The target was a bacterial DUF488 domain-containing protein.

Target sequence: MKIKLKRIYETFSPTDGYRVLVDRLWPRGISKENAHIEEWNKELAPSNELRKWFHHDPKLWKVFSEKYETELKEKGSGKEFLDRNKKQNLITLVYAAKDELHCHPLILKKYLENLILNDKIS

Starting minibinder sequence: MSYMERKMEIIAQAVFELYLAAPIEEQNEDFVDNEIEMFLLDLLPGSDDPEEHRMAADRIFDRVMQLIKEAQ

None of these binders was made or assayed, and all structures and binding effects are computed predictions.

The first candidate combined N34D and E37K in helix 2 of the binder. In the starting design, which served as the baseline, N34 lay against target H56, while E37 touched target L25, formed a salt bridge with R51 and hydrogen-bonded to H56. Predicted engagement of the target waned. D34 still met H56, but K37 lost both polar interactions and put a positive charge near R51. Repulsion was a likely cause, although the two changes were not separated.

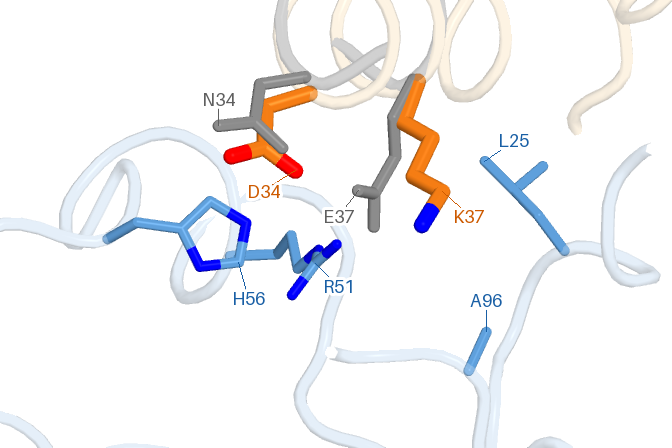
Binder changes N34D and E37K, with old side chains in gray, new ones in orange, and target L25, R51, H56 and A96 in blue. Each close-up shows one of several predicted models, with close polar atoms joined by dashes; only those that persist from model to model count as bonds in the text.

The next candidate paired P50A with H53M in helix 3. Binder P50 rested on target W26, K32 and W40, while binder H53 fitted against target L25, W26 and W40 and hydrogen-bonded to the W26 backbone. This binder was predicted to bind more weakly than the baseline. Both replacements kept their neighbors, but methionine did not make the hydrogen bond. That loss may have mattered, as may the loss of proline's rigidity.

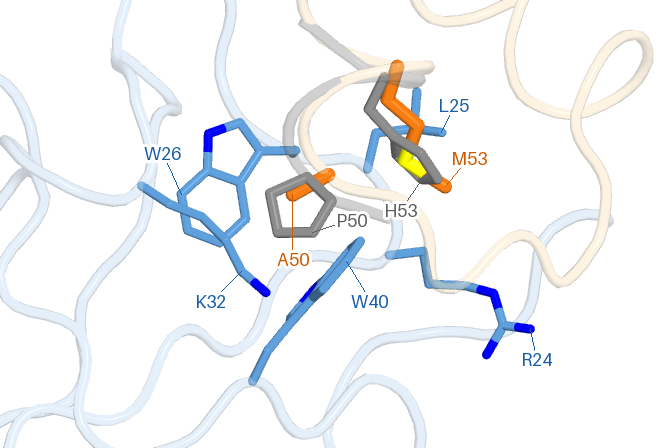
Binder changes P50A and H53M beside target L25, W26, K32 and W40.

E37M replaced the binder glutamate that contacted target L25, R51 and H56. The modeled complex suggested looser binding than the baseline. Methionine lay against L25 and R51, with no salt bridge or hydrogen bond. Since even a neutral replacement fell short, the glutamate's polar interactions probably contributed in their own right.

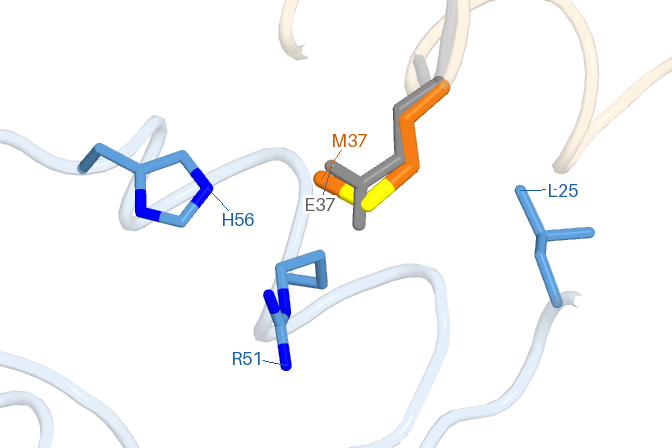
Binder change E37M beside target L25, R51 and H56.

In helix 3, D58R replaced an aspartate that hydrogen-bonded to the backbone of G29, in a target loop. The result was a large loss of predicted affinity. The candidate could not be placed reliably on the target, so its contacts were unknown. A long, positive side chain plausibly suited neither that backbone site nor the adjacent target R28.

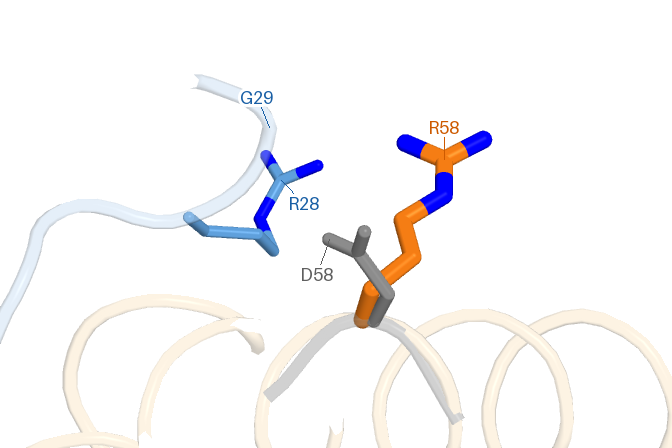
The D58R candidate laid onto the baseline's pose, with target R28 and G29.

D58E lengthened the same binder side chain, the partner of target G29, while keeping its charge. Predicted engagement persisted essentially unchanged, and the baseline was retained. Glutamate preserved the backbone hydrogen bond and leaned on target R28, while binder N34 gained a hydrogen bond to target R51. The site apparently tolerated extra length when the carboxylate remained.

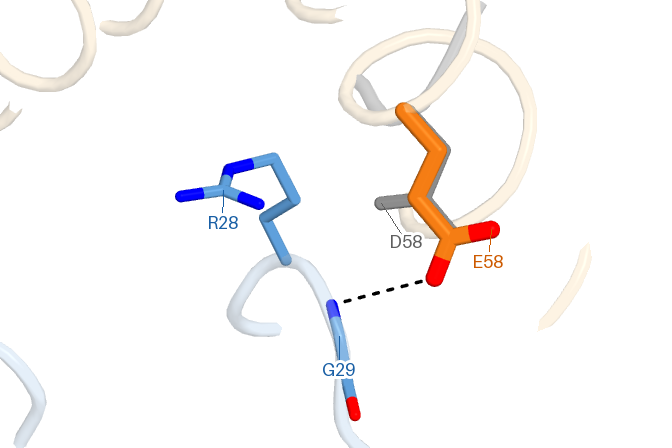
Binder change D58E beside target R28 and G29.

L40Y altered a helix 2 leucine that sat against target L25. This candidate was expected to bind more weakly than the baseline. Tyrosine still reached L25, and binder D42 gained a hydrogen bond to target N48. However, binder H53 lost its bond to the target W26 backbone, and binder A57 lost contact with target R28. The bulkier ring may have shifted how helix 3 was seated.

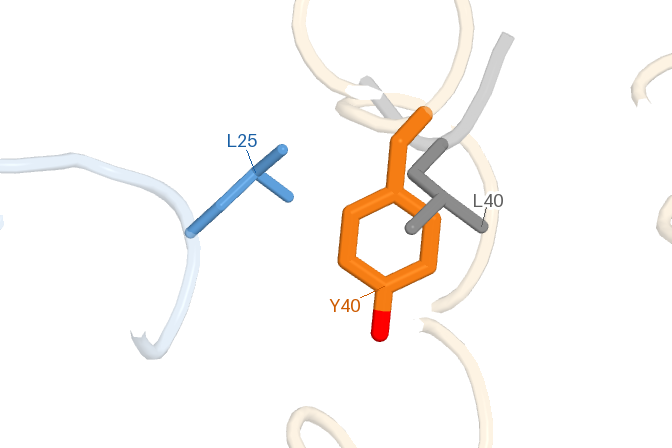
Binder change L40Y beside target L25.

Earlier in helix 2, D30T replaced an aspartate that lay against target K98 and formed a salt bridge with it. The model suggested tighter binding, and this candidate became the baseline. Threonine stayed against K98 and exchanged the salt bridge for a hydrogen bond. These contacts did not clearly explain the gain, though a neutral hydroxyl generally costs less to remove from water than a carboxylate.

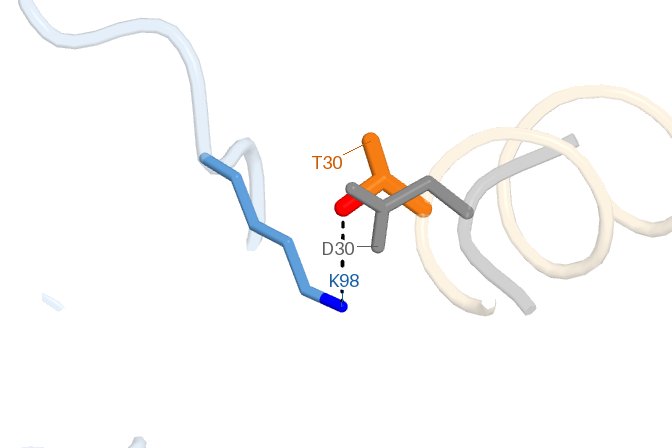
Binder change D30T beside target K98.

On that background, D42Y replaced the helix 2 aspartate that formed a salt bridge with K52, on a target helix. Predicted affinity fell. Tyrosine rested against target N48 and K52, but this packing apparently did not make up for the lost charge pair.

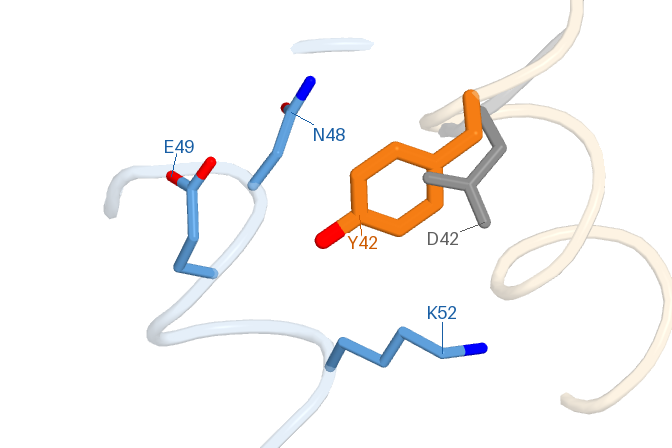
Binder change D42Y beside target N48, E49 and K52.

E26K and G46D together altered two binder loop residues, neither in consistent contact with the target. Predicted engagement intensified, and both changes joined D30T in the baseline. K26 still had no stable partner, and D46 only grazed target K42. Longer-range electrostatics or altered loop conformations might have helped, but neither change could be credited alone.

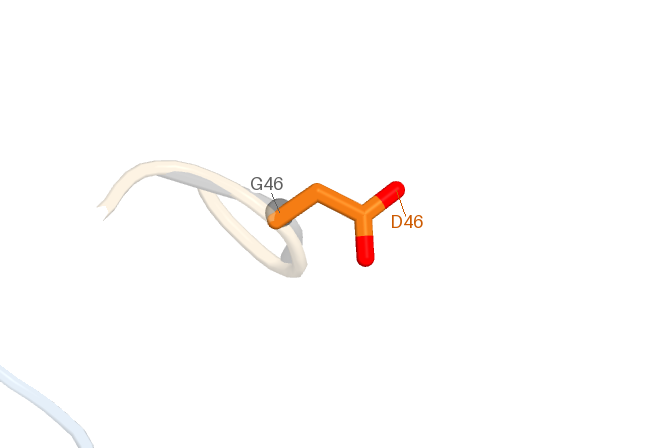
Binder change G46D, with no target residue near enough to be drawn.

L41M changed a helix 2 leucine that nestled among target L25, N48 and R51 and made a backbone hydrogen bond to N48. This binder was predicted to bind far more weakly than the baseline. Methionine touched the same residues and target K52, but the hydrogen bond disappeared, as did the packing of binder T30 and E35 against target K98 and H55, respectively. Leucine's branched shape probably seated the helix in a way that hydrophobicity alone could not.

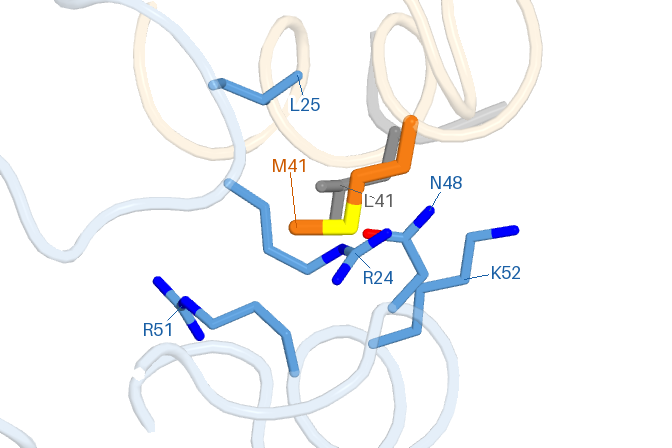
Binder change L41M among target L25, N48, R51 and K52.

D58N put an amide in place of the binder carboxylate that bonded to the target G29 backbone. The modeled complex indicated looser binding than the baseline. Asparagine merely brushed target R28 and G29, without the hydrogen bond. Taken with D58E and D58R, this suggested that negative charge mattered more here than size.

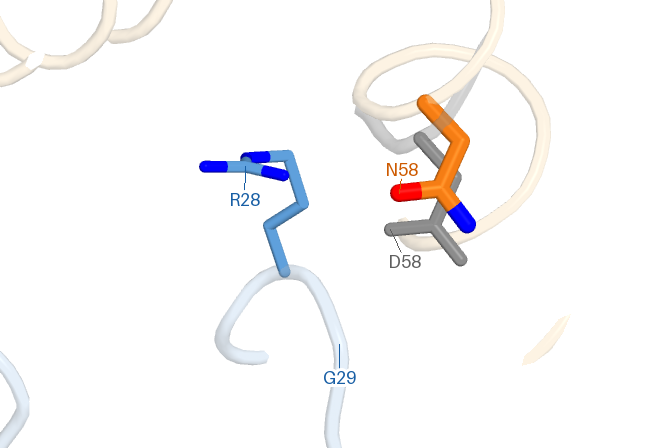
Binder change D58N beside target R28 and G29.

E37W placed a large aromatic ring where the binder glutamate met target L25, R51 and H56. Predicted affinity dropped sharply. Tryptophan lay against target D23 and L25, making neither polar interaction, and binder T30 and E35 lost their packing against target K98 and H55. Added bulk likely compounded the cost of removing the carboxylate.

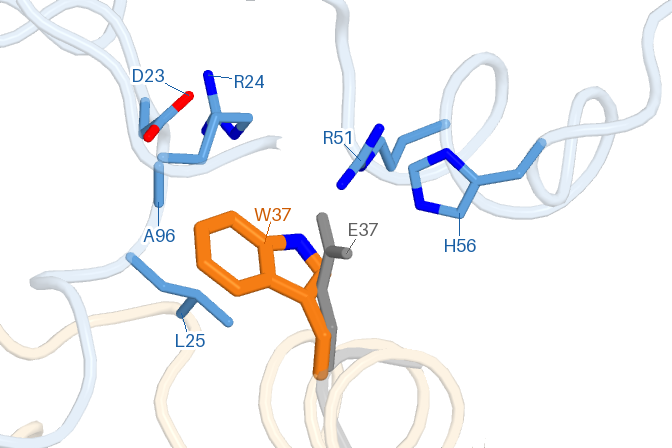
Binder change E37W among target D23, L25, R51 and H56.

D33H replaced the helix 2 aspartate that formed a salt bridge with target R28. Predicted engagement waned greatly. Histidine touched R28 and hydrogen-bonded to it, and binder R54 gained contact with target W26. However, binder N34 lost a hydrogen bond to target H56, and binder T30 and E35 again lost their packing. The charge pair may therefore have helped position much of helix 2.

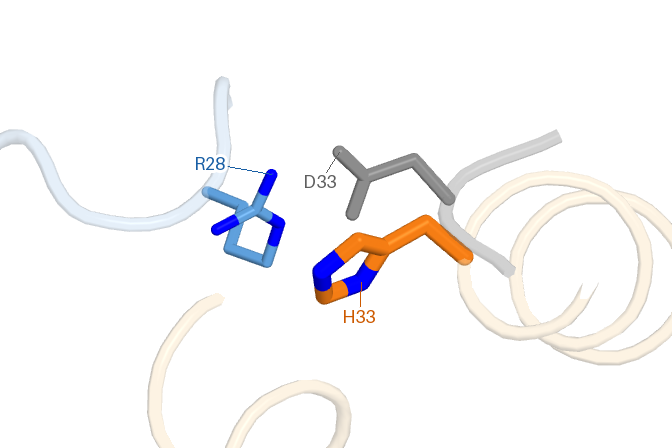
Binder change D33H beside target R28.

Another candidate combined S47D and H53Q. Binder S47, in a loop, made a backbone hydrogen bond to target K42, while binder H53 contacted target L25, W26 and W40 and bonded to the W26 backbone. Computed binding was weaker than for the baseline. Both replacements preserved these interactions; elsewhere, binder L41 gained contact with target R24, and binder E35 lost its packing against target H55. The contacts offered no clear explanation, and either change could have been responsible.

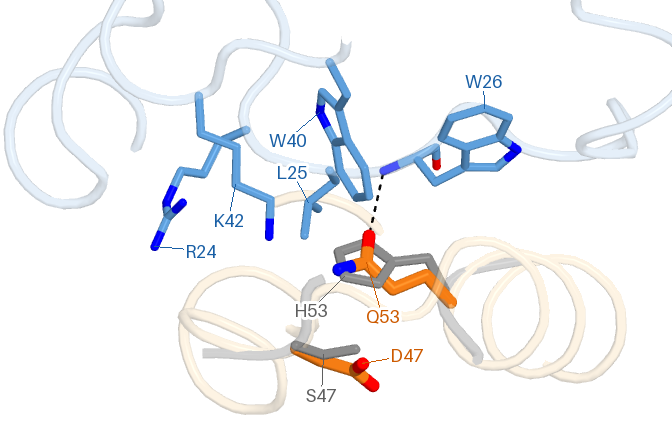
Binder changes S47D and H53Q beside target L25, W26, W40 and K42.

H53R changed only the binder histidine that lay against target L25, W26 and W40. The model suggested much looser binding than the baseline. No dependable bound arrangement emerged, so new contacts could not be assigned. Arginine was perhaps too long and too highly charged for this largely nonpolar patch.

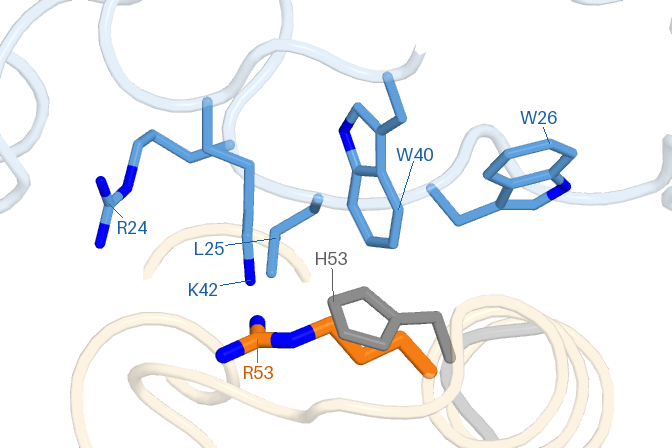
The H53R candidate laid onto the baseline's pose, with target R24, L25, W26, W40 and K42.

P45K replaced a binder loop proline that only skimmed target K42 and N48. Predicted affinity rose, and the change was kept. Lysine made equally marginal contact, but neighboring binder L44 now rested on target L25, while binder T30 lost its packing against target K98. Removing proline's backbone constraint may have let the end of helix 2 settle onto L25.

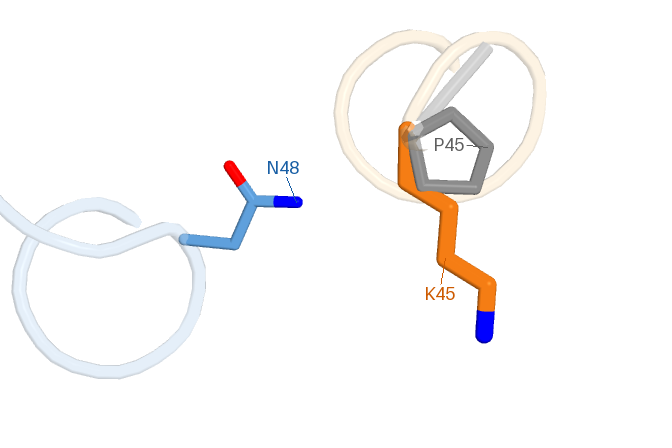
Binder change P45K beside target N48.

The best design overall carried E26K, D30T, P45K and G46D. It was predicted to bind far better than the starting design, and its interface was modeled with confidence.

Final sequence: MSYMERKMEIIAQAVFELYLAAPIEKQNETFVDNEIEMFLLDLLKDSDDPEEHRMAADRIFDRVMQLIKEAQ

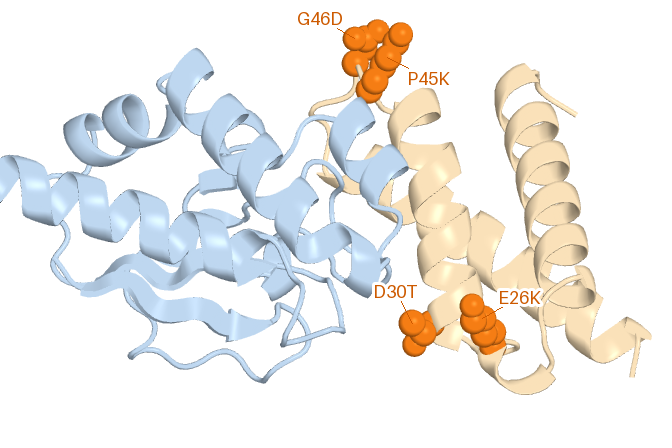
The final complex, with the target in pale blue, the binder in pale orange, and the side chains changed by E26K, D30T, P45K and G46D as orange spheres.

Taken together, the predictions favored a binder that surrounded a closely fitted nonpolar center with acidic side chains. Binder D33, E37 and D42 paired with target R28, R51 and K52, respectively, and either aspartate or glutamate at binder position 58 suited the target G29 backbone. At the center, binder leucines 40, 41 and 44 gathered around target L25, while binder P50 and H53 covered target W26 and W40.

The predictions disfavored neutralizing or reversing those acidic positions, placing large aromatic rings at binder positions 37, 40 or 42, and substituting methionine at 41 or arginine at 53. They favored preserving the center and adjusting the binder's periphery, with threonine at 30, lysine in place of proline at 45, and the combination of K26 and D46 in the loops.